The target was the Co-chaperone DjlA N-terminal domain-containing protein from Myxococcia.

Target sequence: MDVANKLAVCKVVAQAILSDAEITDEERAFLDKLMERYQLDPAQRREVLRRNVGDDPAELVRGIDDPGARETTLRELARAVATDGVLAAAEEQLLARVADALGIPREKVEDLIADAVLES

Starting minibinder sequence: GPEDAFDPVLKEEGGVPTLEVYFPPGKSWKSWLKLMAYYWLDPDADKYEIEAVQDPDDPNYYKAIMRKKPQ

Co-folded model of the target and the binder:
């Protein structure tokens, strides 16, 4: 996966975390580990963290056109919002909006959510 | 506007860098600010730890302060 797609994944994960009712240490650690796994440099990590609360998560993923990268994006997002083992209705709606923007079918989304919840 | 932006400002207090950020209301941003401060301030972890504080008189305004670790 190229760096532009890695940045987009990290940005949408960051946007989802800040939209939660509470930003937990588990969610922060998830994002930090993701940026480390993708080997982002400090300037790229700062770019990920400079969010605007009004940004639309679906727009952050619009440029991802590779099917494998699209699936990876949604998988990482599902894992991020399920880190505390609870998936609120707002988080399900966010996942649905991002999945629609990525062209991922609803049955696949349900499988990814189930996997993320079991892994939490 | 400032309620929309995660636009951190570097400042100094007593010669020690700080990071100041305006966050929207409704939740604590301390955990997020600690992560930002790690990458903006690049603290020497042997000497400093990050403390994130909310301004009691302006609850949307936060500071990340570098605190010297005890000997």
């Amino acid at each position: 996966m190229d760096v532009a797609n890695k940045l987009a994944v990290c940005k949408v994960v960051a946007q989802a975390i800040l939209s939660d009712a509470e930003i937990t240490d588990e969610e922060r650690a998830f994002l930090d580990k993701l940026m480390e796994r993708y080997q982002l440099d400090p300037a790229q990590r700062r770019e990920v963290l400079r969010r605007n609360v009004g940004d639309d998560p679906a727009e952050l993923v619009r440029g991802i056109d590779d099917p494998g990268a699209r699936e990876t994006t949604l998988r990482e997002l599902a894992r991020a919002v399920a880190t505390d083992g609870v998936l609120a209705a707002a988080e399900e709606q966010l996942l649905a909006r991002v999945a629609d923007a990525l062209g991922i079918p609803r049955e696949k989304v349900e499988d990814l959510i189930a996997d993320a919840v079991l892994e939490s | 506007g400032p309620e929309d932006a995660f636009d951190p400002v570097l400042k100094e207090e007593g010669g020690v860098p700080t990071l100041e950020v305006y966050f929207p209301p409704g939740k604590s941003w301390k955990s997020w600010l600690k992560l930002m401060a790690y990458y903006w301030l690049d603290p020497d972890a042997d000497k400093y730890e990050i403390e994130a504080v909310q301004d009691p008189d302006d609850p949307n305004y936060y500071k990340a302060i570098m605190r010297k670790k005890p000997q």

All structures and outcomes here were computed from models of the binding interface, and none was measured.

The first variant was E3K/F6Q, written E3->K/F6->Q, in a binder loop. E3 had no consistent target contact, while F6 lay against target L18, R51 and V53. Predicted binding was greatly reduced, and the binder could not be placed reliably. Polar glutamine probably could not replace the ring on that largely nonpolar patch, though the swaps were not separated.

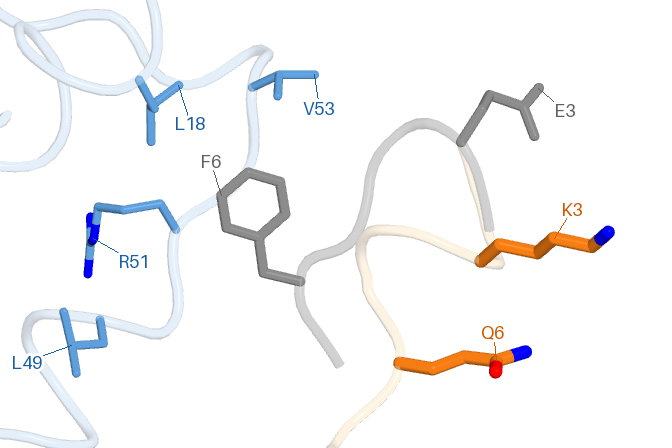
F6->Q/E3->K overlaid on the earlier pose near target L18, L49, R51 and V53, with old side chains gray, new ones orange and target residues blue. Here and below, any dashes link polar atoms that lie close in one sampled model; only those that persist from model to model count as bonds in the text.

Next came A5->P/P8->S/L35->I. Loop residues A5 and P8 grazed target R51 and R50, respectively, and L35, in the binder's first helix, rested against target R28, D32 and L49. The combination was computed to be very unfavorable, with no dependable binding geometry. Shifting a proline may have reshaped the loop, and beta-branched isoleucine may have suited the helix poorly.

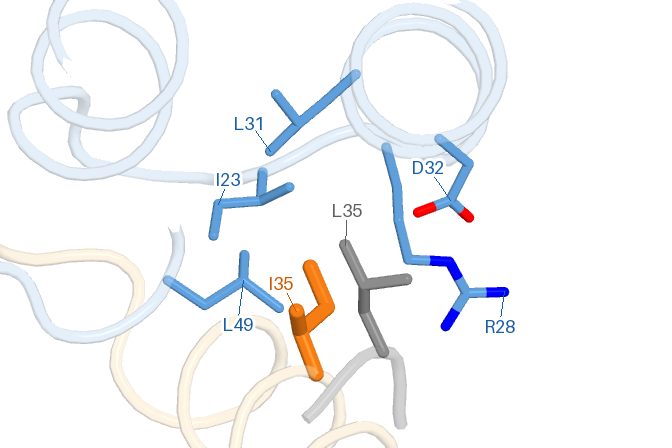
L35->I beside target I23, R28, L31, D32 and L49.

D4->L/F6->E/P24->L changed three loop positions. D4 had no lasting contact, F6 covered target L18, R51 and V53, and P24 also met V53. Predicted binding fell sharply, and the binder's placement became uncertain. A carboxylate facing leucine and valine is a plausible cause.

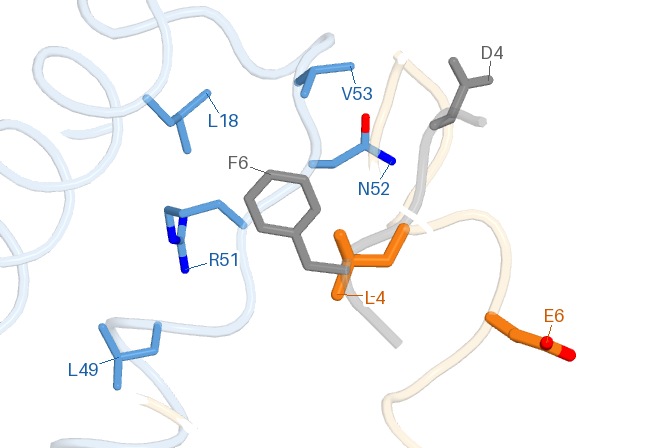
F6->E/D4->L overlaid on the earlier pose near target L18, R51 and V53.

In D4->A/A5->G/S31->G, D4 was free of the target, A5 brushed target R51, and helical S31 hydrogen bonded to target D25 and R28. Predicted binding was improved, and this became the working design. A4 lightly touched target N52, V53 and G54, G5 skimmed R51 and N52, and G31 only grazed R28, so the serine's hydrogen bonds appeared dispensable. Smaller residues may have let the loop settle against the target, where F6 now made a backbone hydrogen bond with R51.

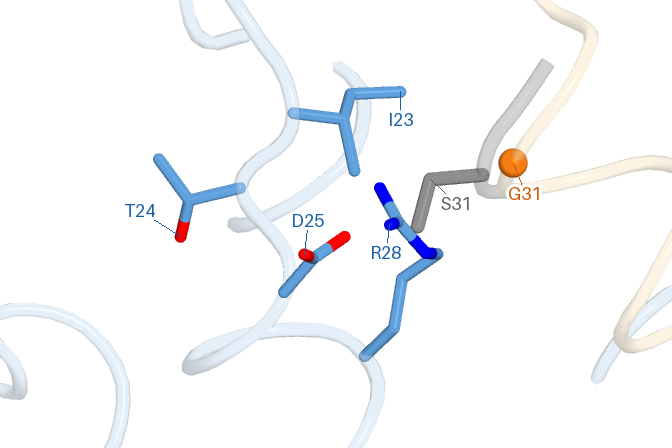
S31->G beside target I23, T24, D25 and R28.

F6->L/P8->I/Y39->F altered the loop's phenylalanine, the proline grazing target R50, and a helical tyrosine. Y39 had hydrogen bonded to target D32, R45 and R46 and leaned on target M35, R45 and L49. This was computed to be strongly unfavorable, leaving no trustworthy model of the complex. Phenylalanine lacks the hydroxyl that suits those charged neighbors, although either loop swap could also have been responsible.

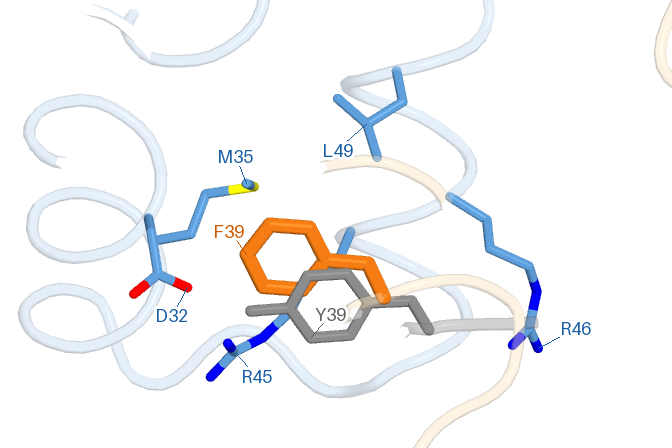
Y39->F among target D32, M35, R45, R46 and L49.

S28->D/Y38->K replaced a loop residue and a helical one, neither in regular contact with the target. The pair was computed to be favorable and was carried forward. K38 formed a salt bridge with target D32, while binder D28 stayed clear. Binder W29 also gained target V53, and W32 traded target I23 for R28. The charge pairing may have helped, but its contribution was not isolated.

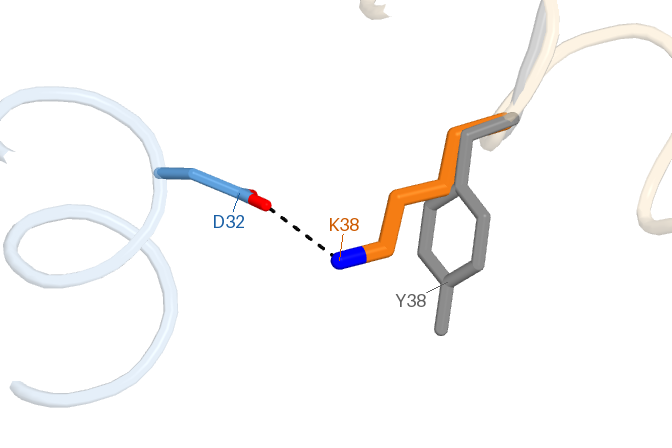
Y38->K with target D32.

L35->M/P43->G followed, with L35 sitting against target D32 and L49 and loop residue P43 off the interface. Predicted binding was reduced. The methionine kept both contacts and added target R28, while binder W40 lost target L49. Exchanging rigid proline for glycine may have loosened the loop just beyond the helix.

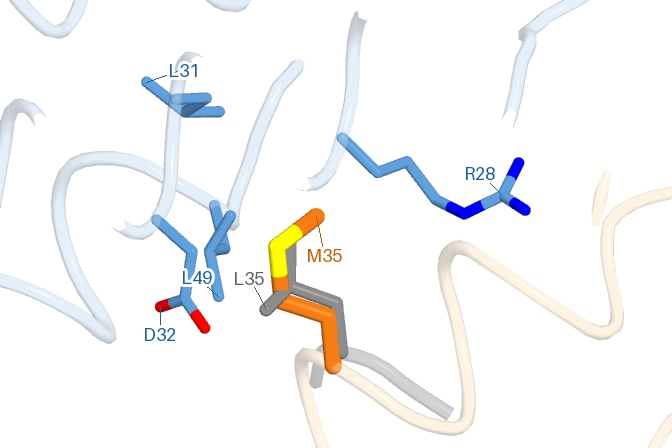
L35->M beside target R28, L31, D32 and L49.

F23->L/L35->M/P43->G added a swap at F23, a loop residue without steady target contact, to that same pair. Against the working design, predicted binding was greatly reduced. The methionine reached target R28, L31, D32 and L49, but binder W32 lost a hydrogen bond to the L49 backbone, and Y39 and W40 lost some packing. F23->L evidently cost something in this background, perhaps through the binder's own fold, since L23 made no contact either.

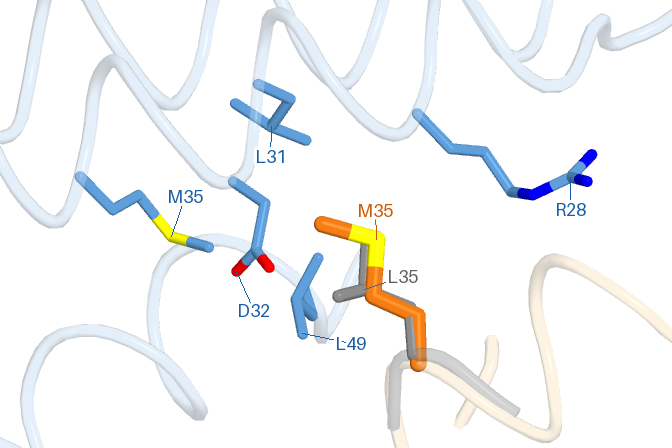
L35->M among target R28, L31, D32, M35 and L49.

G26->D/L35->M paired the swap of the leucine facing target D32 and L49 with one at a noncontacting loop glycine. It was computed to be highly unfavorable, and no convincing arrangement emerged. Glycine permits backbone angles that most residues resist, so aspartate may have distorted the neighboring K27, which hydrogen bonded to the backbone of target L18 and D20.

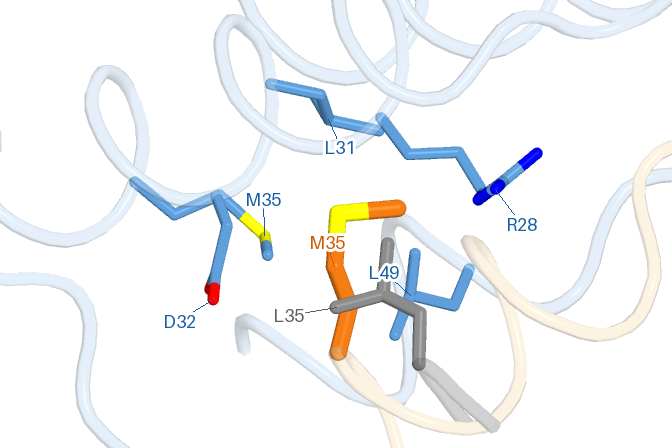
L35->M overlaid on the earlier pose near target R28, L31, D32, M35 and L49.

With A4->V/L35->I, the outgoing alanine skimmed target R50 and N52, and the leucine met D32 and L49. Predicted binding dropped steeply. V4 only grazed target V53, I35 exchanged D32 for L31, and binder F6 lost its packing against R51 and V53. The branched side chains may have nudged both loop and helix out of position.

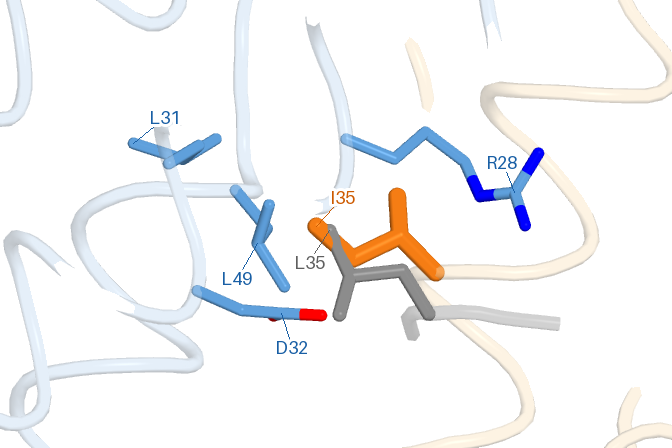
L35->I beside target R28, L31, D32 and L49.

K27->D/L35->Y/K38->L replaced the lysine bonded to the backbone of target L18 and D20, the leucine against D32 and L49, and the lysine paired with D32. The result was computed to be very unfavorable, with the binding mode unresolved. Aspartate cannot donate hydrogen bonds to backbone carbonyls, and losing both positive charges probably suited this acidic region badly. Tyrosine may also have been too bulky.

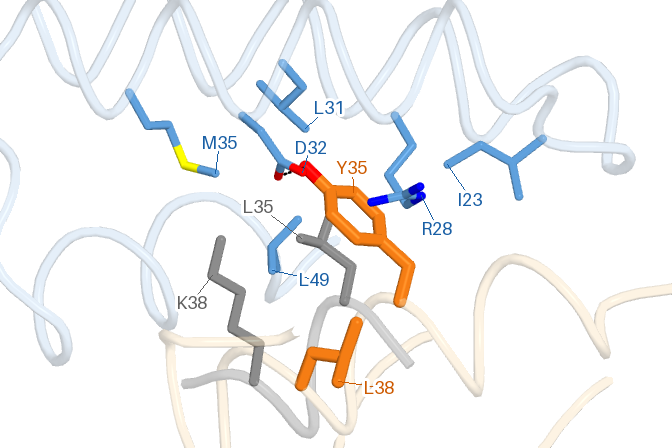
L35->Y/K38->L near target I23, R28, L31, D32 and L49.

A4->Y/G5->Q/F6->W enlarged three consecutive loop residues. A4 had brushed target R50 and N52, G5's backbone had hydrogen bonded to N52, and F6 had covered L18, R51 and V53 while bonding to R50 and R51. Predicted binding was reduced. Y4 and W6 held no stable contact, and Q5 merely skimmed target R50 through N52, suggesting that the bulkier loop no longer fitted.

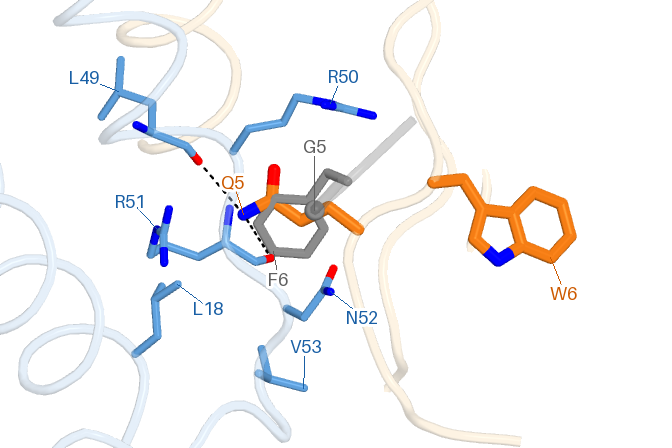
F6->W/G5->Q near target L18, R50, R51, N52 and V53.

F6->K/Y39->Q exchanged two aromatics, F6 on the target's L18/R51/V53 patch and Y39 among target D32, M35, R45, R46 and L49. Predicted binding suffered a large reduction. K6 disengaged, possibly repelled by the target's arginines. Q39 retained R45, L49 and the backbone hydrogen bond to R46, but lost the side-chain bonds to D32 and R45, probably for want of reach.

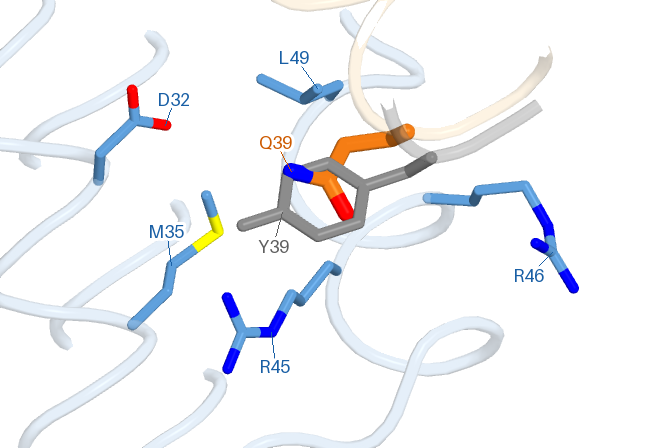
Y39->Q among target D32, M35, R45, R46 and L49.

G5->D/W29->A/W40->Y changed the glycine bonded to target N52 and two helical tryptophans. W29 had covered target L18, I23 and V53, and W40 had lain along R46, L49 and R50. This was computed to be strongly unfavorable. D5 hydrogen bonded to target R51, N52 and V53, but A29 lost contact and Y40 kept only R46. The extra polar bonds apparently could not repay the lost hydrophobic burial.

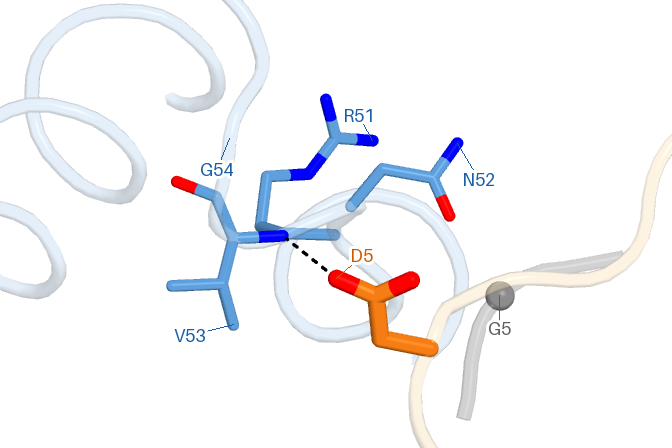
G5->D near target R51, N52, V53 and G54, with the old binder overlaid on the new pose.

In G5->F/F6->Y/M36->S, G5 had bonded to target N52, F6 had occupied its nonpolar patch, and helical M36 had rested on target L49. Predicted binding was much reduced. F5 settled against target R51, but Y6 just brushed that arginine and S36 hardly reached L49. The enlarged loop probably sat differently, and serine was likely too short to cover the leucine.

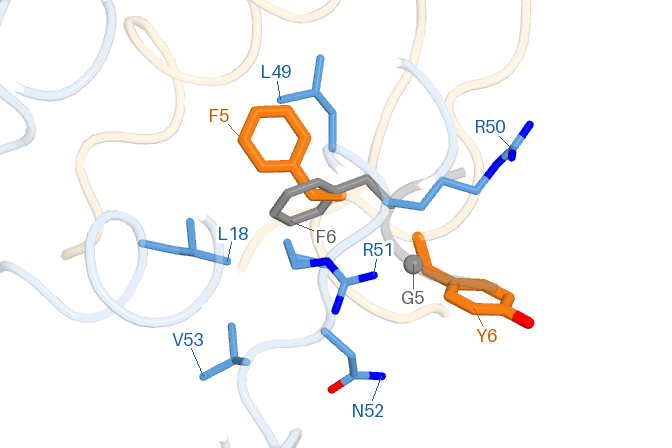
F6->Y/G5->F near target L18, L49, R50, R51 and V53.

F23->L/L35->M/D44->E combined two noncontacting loop positions with the leucine against target D32 and L49. Predicted binding was improved, making this the working design. The methionine added target R28, while L23 and E44 stayed off the interface. Binder F6 shifted its packing from target R51 and V53 to L49, D7 pressed against R50, W32 regained I23, and the K38 salt bridge disappeared. The earlier variant with F23->L/L35->M had P43->G in place of D44->E, so the loop after the helix seemed to matter, though the contacts did not show why.

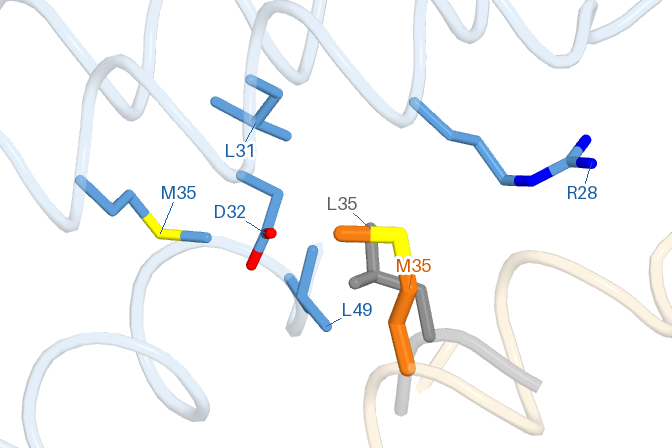
L35->M among target R28, L31, D32, M35 and L49.

W29->V/M35->F/Y39->D changed three helical residues. W29 had covered target L18, I23 and V53, binder M35 had met R28, D32 and L49, and Y39 had hydrogen bonded to D32 and R46. The set was computed to be highly unfavorable, and the binder found no reliable position. Valine likely left a gap, phenylalanine may have crowded its site, and aspartate may have repelled target D32.

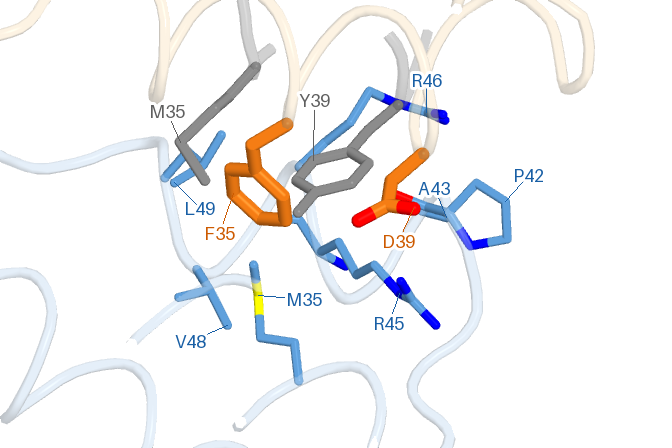
Y39->D/M35->F overlaid on the earlier pose near target M35, R45, R46 and L49.

M35->K/M36->N replaced the binder methionines flanking target L49, the first also touching target R28 and D32 and the second R46. Predicted binding was greatly reduced, with no credible placement. Polar side chains probably made poor cover for that leucine.

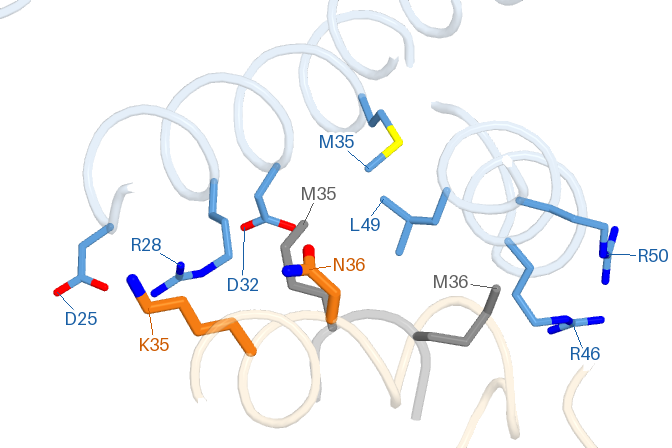
M35->K/M36->N overlaid on the earlier pose near target R28, D32, R46 and L49.

The best design overall carried D4->A/A5->G/F23->L/S28->D/S31->G/L35->M/Y38->K/D44->E. Its predicted binding was far better than the start's, and its interface was modelled with confidence.

Final sequence: GPEAGFDPVLKEEGGVPTLEVYLPPGKDWKGWLKMMAKYWLDPEADKYEIEAVQDPDDPNYYKAIMRKKPQ

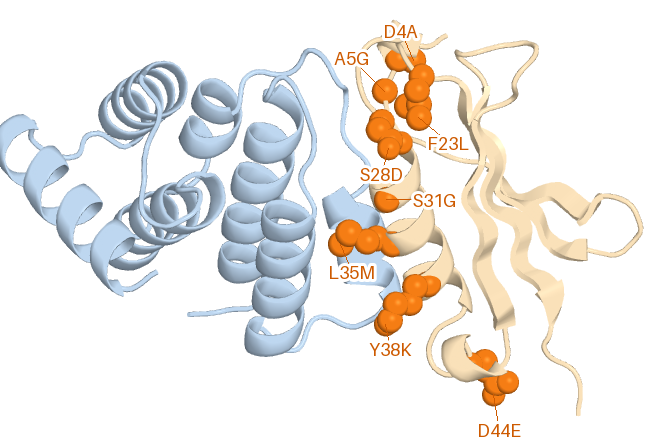
The final complex, with the target pale blue, the binder pale orange and side chains that differ from the start as orange spheres.

The predictions favored a binder that covered the target's hydrophobic L18, I23, L49 and V53 with large nonpolar side chains. Binder W29 and W32 did much of this, with W32 also reaching target A14 and L31, although it was never swapped. Leucine or methionine at binder position 35 and methionine at 36 flanked target L49. The loop did best with small residues at 4 and 5 and phenylalanine at 6, and every variant replacing F6 fared worse.

Around that core, the favored designs kept binder K27 for the backbone of target L18 and D20, D7 for R50, Y39 for D32 and its neighbors, and W40 along R46. The S31 hydrogen bonds and the K38 salt bridge appeared optional. The predictions argued against polar or shrunken core residues, isoleucine or aromatics at 35, extra bulk at 4 through 6, and replacing G26 or P43. Since the swaps always came in groups, these were trends rather than single-residue verdicts.